Mutating a minibinder against a Geomonas hemerythrin-like protein

An exposed leucine, flanked by polar and acidic side chains, marked a largely helical site on the target, a hemerythrin-like domain-containing protein from Geomonas. An 88-residue minibinder lay against this site through its third and fourth helices. All structures and binding effects described here were computed, not measured.

Target sequence: MSVIEWNDSYAVGLPEIDEHHRHLLSLFDKTYQLFLEKKHRSELEEVIDELINYATYHFAVEERLMAEYRYPQRSAHQQLHASFIDRITTQQLDFYSGRTTLALELVVMLRDWILNHILEADRAFAVQIHACEPAPAEETESNQAVGVVITL

Starting binder: DDALRRLLRYVRERLERAARGDFQLDELEEILERLREARGNPVVRPFYRLLRYYIYVVSADGDDEDGERVFKRLLRRMIRNLERFIRA

In silico complex, binder last:
Amino acid sequence: MSVIEWNDSYAVGLPEIDEHHRHLLSLFDKTYQLFLEKKHRSELEEVIDELINYATYHFAVEERLMAEYRYPQRSAHQQLHASFIDRITTQQLDFYSGRTTLALELVVMLRDWILNHILEADRAFAVQIHACEPAPAEETESNQAVGVVITL
Amino acid sequence: DDALRRLLRYVRERLERAARGDFQLDELEEILERLREARGNPVVRPFYRLLRYYIYVVSADGDDEDGERVFKRLLRRMIRNLERFIRA
Repeated sequence: MSVIEWNDSYAVGLPEIDEHHRHLLSLFDKTYQLFLEKKHRSELEEVIDELINYATYHFAVEERLMAEYRYPQRSAHQQLHASFIDRITTQQLDFYSGRTTLALELVVMLRDWILNHILEADRAFAVQIHACEPAPAEETESNQAVGVVITL
Repeated sequence: DDALRRLLRYVRERLERAARGDFQLDELEEILERLREARGNPVVRPFYRLLRYYIYVVSADGDDEDGERVFKRLLRRMIRNLERFIRA
């Protein structure tokens, strides 16, 4: 079974988002390799936690850009993010608590969701951006006043 | 762990108030800081990440009615997950 690698066809044409997607696939590949090698449970837990943490950071950046560009489907896209986060949190808690050994189901869910999201929803956003100008004023207040926390 | 259960009860109680529509952003940030300090426990990490994401969503949306509805749905789900661990 082949490892998932970055493919230039995955690029959506937004450099910051493409960098996030590259990193997400790299973290998934690391998770998958640790799973295949039957590494210690704690190593798998750490990498899965890092992957999901980075995914939520990526979601926040993406949603900020969508607000900046007044993307019409931002609410629907945000609901995709929220549904994933809700579902993965439940699975992660079951795995960490020892109620399940379903690391394979978690890994498969992460792979399928990440790829489908990149190839469908994020690409749709990128296509729209090439047709639009960003909103000029609200970006500054939101980014500066609240102080977006990007830490582990 | 008794300290973990006390933390999760504190978080649940405050989030129940927020789900009823009586929240302030700085109150959510205070809860987030308490979760951040306890991230050494693996059970805390998913809750910390989830609340951090919610705060991003709420902070980024100026007047998005759909965003607040998503936020409250996520809070209710988080409360259910917290109760699973408080009882355990």

Each step made one mutation in the baseline, the best design so far, and only predicted improvements were carried forward.

Step 1 changed binder Arg49 to Asn in helix 3. The arginine formed a salt bridge with target Asp49, lay against Ile52, Asn53 and Thr56, and hydrogen-bonded to Thr89 and Gln92. Relative to the baseline, the mutation made the predicted interaction weaker. The variant could not be placed reliably, but asparagine was probably too short to span these residues.

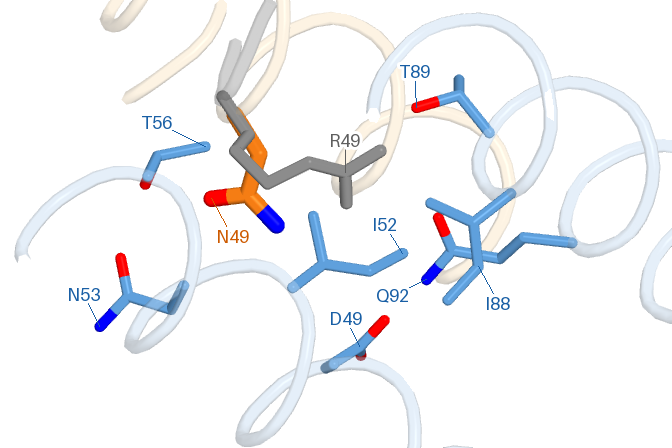
Binder Arg49 to Asn, with the old side chain gray, the new one orange, and target residues including Asp49, Ile52 and Gln92 blue. The close-ups each come from a single predicted structure, whose polar contacts are dashed; the text counts only contacts that most of the models share.

Step 2 changed binder Arg52 to His, also in helix 3. The arginine hydrogen-bonded to target Asn53 and the backbone of Thr151. This mutation in the binder was predicted to weaken binding. No dependable pose emerged; histidine may have lacked the reach for those bonds.

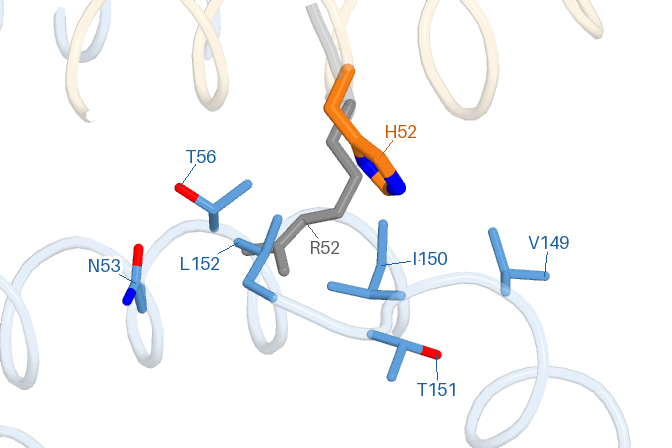
Binder Arg52 to His, with target Asn53, Thr56 and Thr151.

Step 3 changed binder Arg77 to Gln in helix 4, where the arginine formed a salt bridge with target Asp86. The variant's predicted affinity stayed roughly level with the baseline. Glutamine still touched Asp86, and binder Arg73 gained a hydrogen bond to target Ser83, perhaps offsetting the lost charge pair.

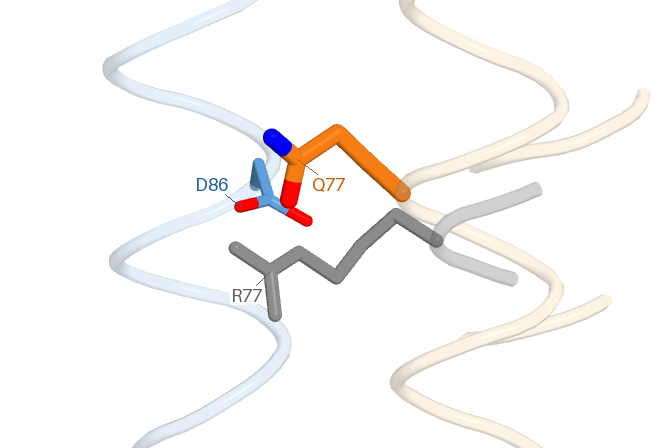
Binder Arg77 to Gln, with target Asp86.

Step 4 changed binder Leu50 to Phe in helix 3. The leucine rested on target Ile85 and Thr89. The sequence containing phenylalanine was modelled to bind about as tightly as before. The ring touched only Ile85, so its extra bulk apparently added nothing useful.

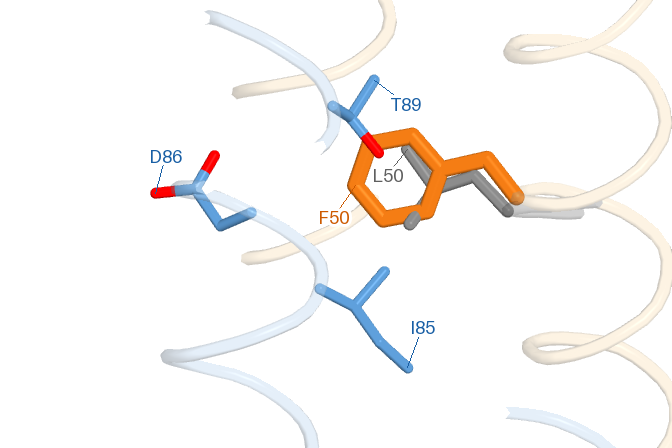
Binder Leu50 to Phe, with target Ile85, Asp86 and Thr89.

Step 5 changed binder Pro46 to Asp in helix 3. The proline sat against target Gln92, Leu93 and Tyr96. When introduced into this binder, aspartate severely impaired predicted binding. The complex had no trustworthy pose, though the cost of stripping water from a carboxylate on this largely nonpolar patch was a plausible cause.

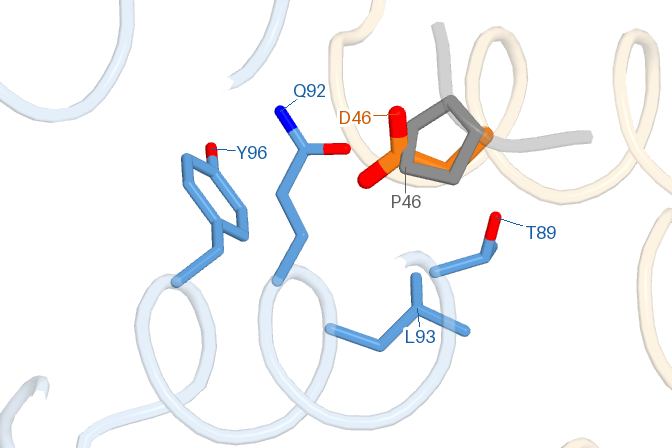
Binder Pro46 to Asp, with target Gln92, Leu93 and Tyr96.

Step 6 changed binder Arg69 to Leu, at a helix 4 position with no consistent target contact. Relative to the baseline, the computed interaction was neither clearly stronger nor weaker. Leucine also made no lasting contact, and a new salt bridge between binder Arg45 and target Asp49 brought no evident benefit.

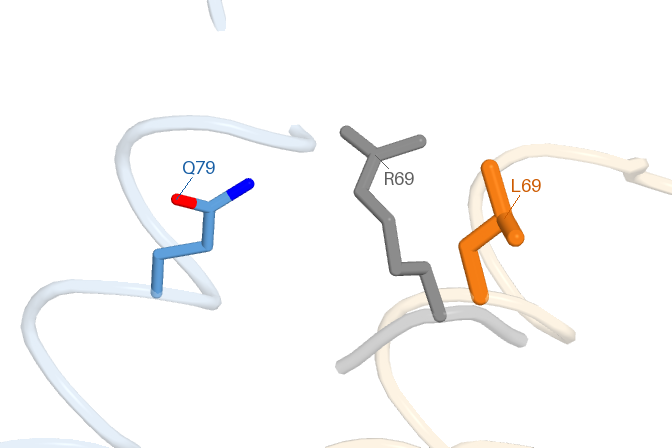
Binder Arg69 to Leu, with target Gln79.

Step 7 changed binder Arg49 to Lys, replacing the side chain that stretched from target Asp49 to Thr89 and Gln92. This charge-preserving mutation was predicted to weaken binding greatly. No reliable pose was found. Positive charge alone seemed insufficient, possibly because lysine lacks arginine's broad, flat end group.

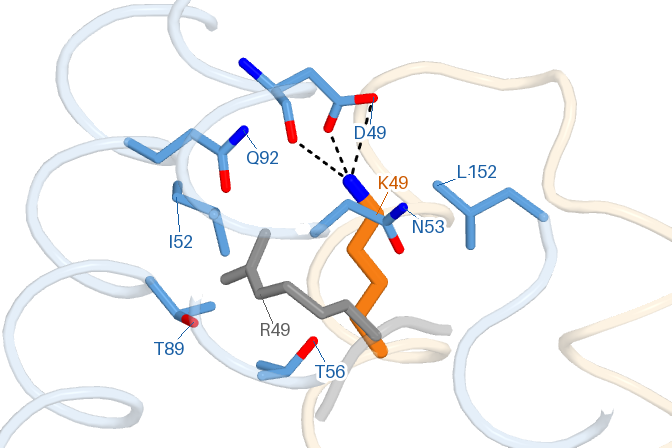
Binder Arg49 to Lys, with target Asp49, Ile52, Thr89 and Gln92.

Step 8 changed binder Tyr48 to Leu in helix 3, where the tyrosine had no steady partner on the target. The variant's expected affinity remained near the baseline. Leucine had no partner either, which probably explained the tolerance. Elsewhere, gains such as binder Tyr53 touching target Thr56 came with losses such as the hydrogen bond from binder Arg52 to target Asn53.

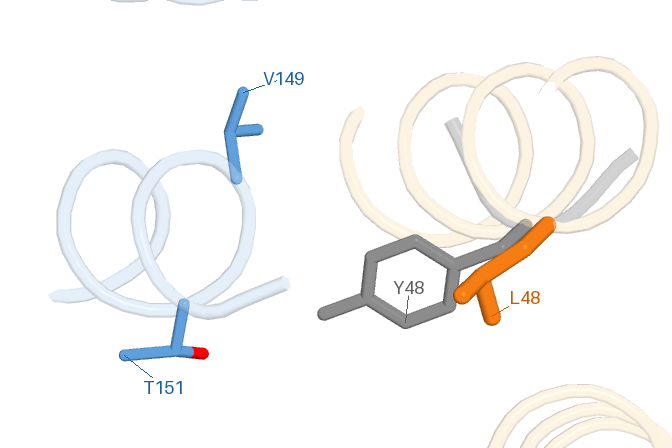
Binder Tyr48 to Leu, with target Val149 and Thr151.

Step 9 changed binder Arg49 to Tyr, still from the starting design, in which arginine paired with target Asp49 and bonded to Thr89 and Gln92. The sequence containing tyrosine was predicted to bind far more tightly and became the baseline. Tyrosine hydrogen-bonded to target Asp49 and lay against it, Ile52, Asn53 and Thr56. Binder Arg45 gained a salt bridge to target Asp49, binder Pro46 reached target Thr89, and binder Arg52 bonded to the backbone of target Asn53. The rigid ring probably fitted this surface better, while Arg45 took over the charge pairing.

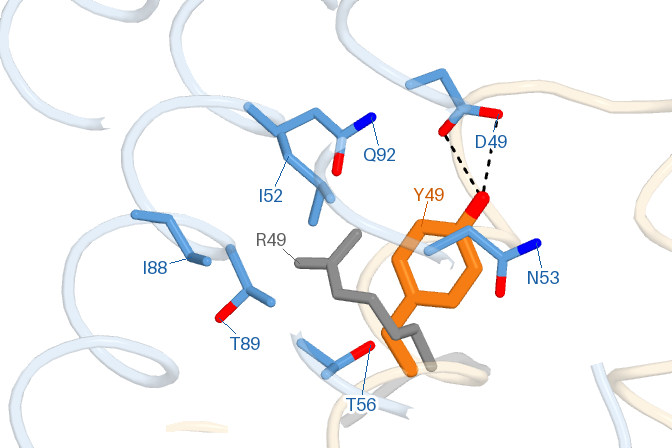
Binder Arg49 to Tyr, with target Asp49, Ile52, Asn53 and Thr56.

Step 10 changed binder Val57 to Asn in helix 3. In the new baseline, the valine touched target Ala60 and Glu63. Once introduced, asparagine sharply impaired modelled binding. Its contacts could not be established, but a polar amide may have been a poor substitute for compact nonpolar packing.

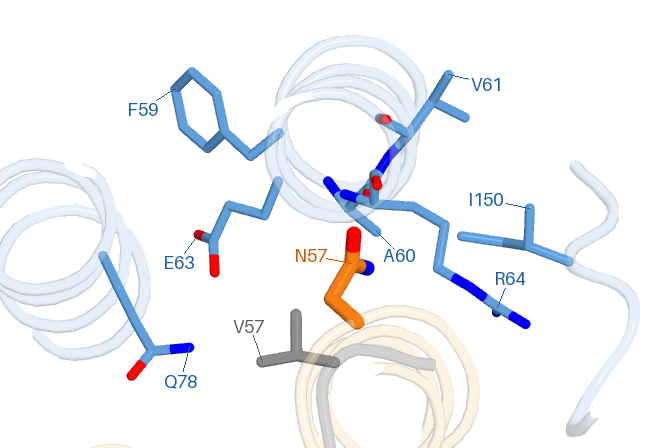
Binder Val57 to Asn, laid onto the earlier design's pose, with target Ala60, Glu63 and Gln78.

Step 11 changed binder Tyr49 to Gln, replacing the ring that covered target Asp49, Ile52, Asn53 and Thr56. Relative to the baseline, the predicted interaction became far weaker. Glutamine touched target Ile52 and hydrogen-bonded to Asn53, Gln92 and the backbone of Asp49, while binder Pro46 and Arg52 lost the contacts gained in step 9. Extra hydrogen bonds apparently could not replace the ring's packing.

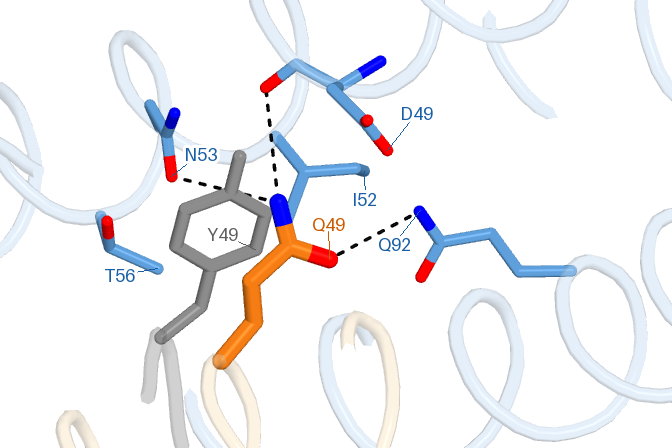
Binder Tyr49 to Gln, with target Asp49, Ile52, Asn53 and Gln92.

Step 12 changed binder Phe85 to Val in helix 4. The phenylalanine leaned on target Leu93 and Ser97. This mutation in the binder left predicted binding essentially as it was. Valine kept the Leu93 contact, suggesting that the one with Ser97 mattered little.

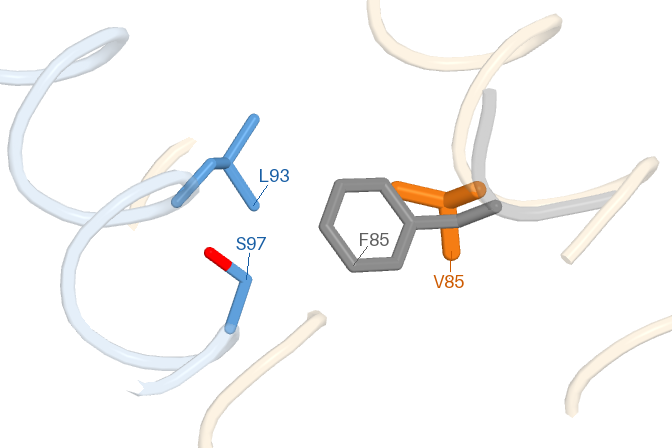
Binder Phe85 to Val, with target Leu93 and Ser97.

Step 13 changed binder Pro46 to His. The proline now sat against target Thr89, Gln92 and Leu93. The variant's computed affinity sank far below the baseline. Histidine kept those contacts and added a hydrogen bond to Gln92, but binder Tyr49 lost target Thr56, and binder Arg52 lost target Tyr57 and Ile150. The contacts did not clearly explain so large a drop; the bigger, polar ring may have fitted poorly.

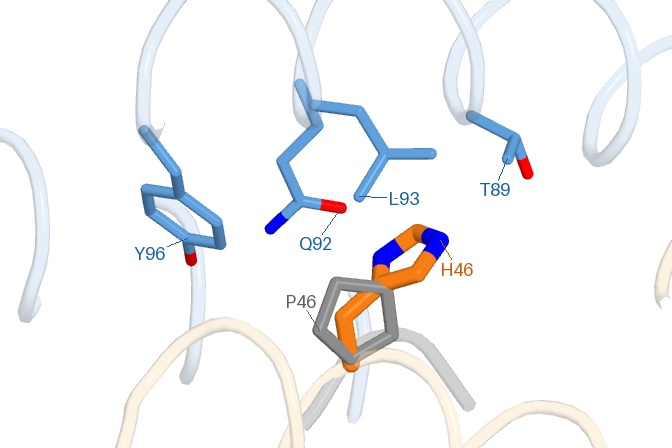
Binder Pro46 to His, with target Thr89, Gln92 and Leu93.

Step 14 changed binder Pro46 to Val, at the same patch of target Thr89, Gln92 and Leu93. The sequence containing valine was predicted to bind more tightly and became the baseline, with Tyr49 retained. Valine touched Thr89 and Leu93, while binder Val43, Arg45 and Tyr53 gained packing against target Tyr96, Asp49 and Thr56, respectively. The losses seen with histidine recurred, so they were unlikely to explain step 13. A small nonpolar side chain probably suited the patch, and replacing proline may have let the helix settle differently.

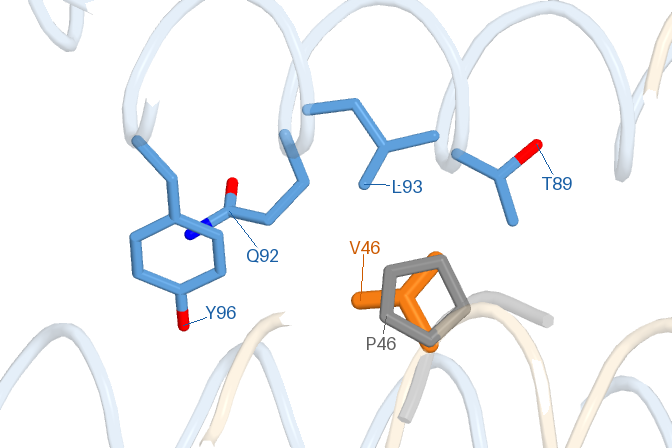
Binder Pro46 to Val, with target Thr89, Leu93 and Tyr96.

Step 15 changed binder Val70 to Asp in helix 4, where the valine touched target Gln79. When introduced into this binder, aspartate had little effect on predicted binding. It hydrogen-bonded to target Ser75, and binder Asn81 bonded to target Thr90, but binder Arg77 lost its salt bridge to target Asp86. These changes may have cancelled out.

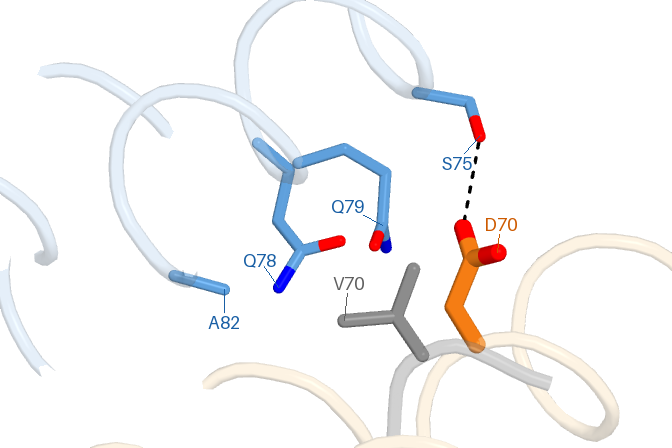
Binder Val70 to Asp, with target Ser75 and Gln79.

Step 16 changed binder Tyr49 to Arg, restoring the original residue alongside Val46. The tyrosine hydrogen-bonded to target Asp49 and lay against it, Ile52 and Asn53. Relative to the baseline, the reversal made the modelled interaction weaker. Arginine regained its salt bridge to Asp49 and its bond to Gln92, but binder Arg45, Leu50 and Arg52 lost contacts. Tyrosine again seemed to support the surrounding interface better.

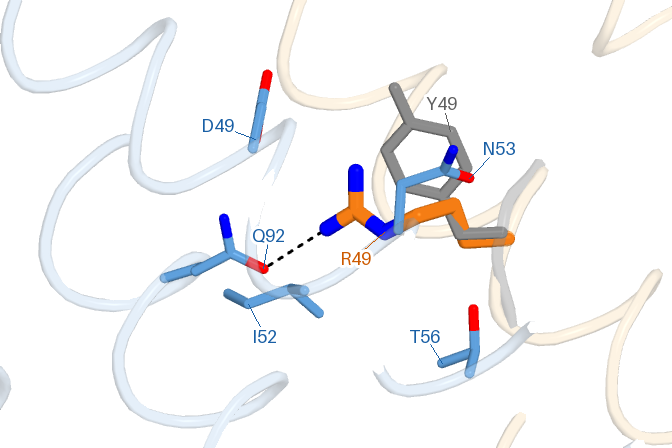
Binder Tyr49 to Arg, with target Asp49, Ile52, Asn53 and Gln92.

The best design carried Arg49 to Tyr and Pro46 to Val. It was predicted to bind far better than the start, with a confidently modelled interface.

Final binder: DDALRRLLRYVRERLERAARGDFQLDELEEILERLREARGNPVVRVFYYLLRYYIYVVSADGDDEDGERVFKRLLRRMIRNLERFIRA

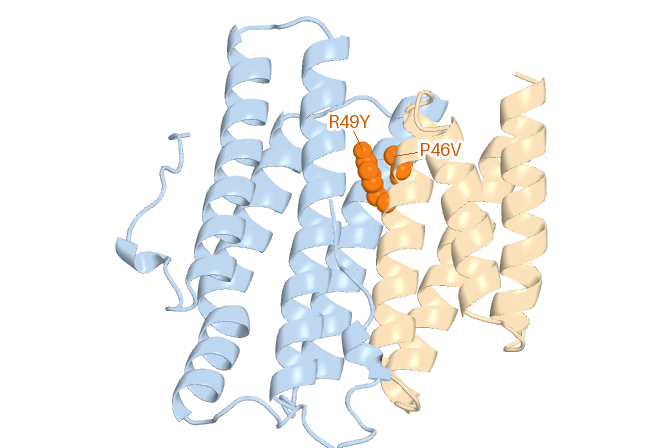
The final complex, with the target pale blue, the binder pale orange, and binder Val46 and Tyr49 as orange spheres.

The predictions favored an interface carried by binder helix 3. At position 49 they preferred tyrosine, with a ring to cover target Ile52 and Asn53 and a hydroxyl suited to Asp49. Position 46 called for a small nonpolar side chain against target Thr89 and Leu93. Arg52, bonding to target Asn53, and Val57, finally beside target Gln78, also appeared important, though each was compared with only one alternative. Binder Tyr53 and Tyr56 packed around target Ala60, and binder Asp61 and Asp64 paired with target Arg74, but their contributions went untested.

Binder positions 48, 50, 69, 70, 77 and 85 tolerated the mutations tried, without clear gain. The predictions argued against aspartate or histidine at 46, histidine at 52, asparagine at 57, and amides or flexible cations in place of the ring at 49. At the center of this site, they appeared to favor well-fitted packing over additional polar bonds.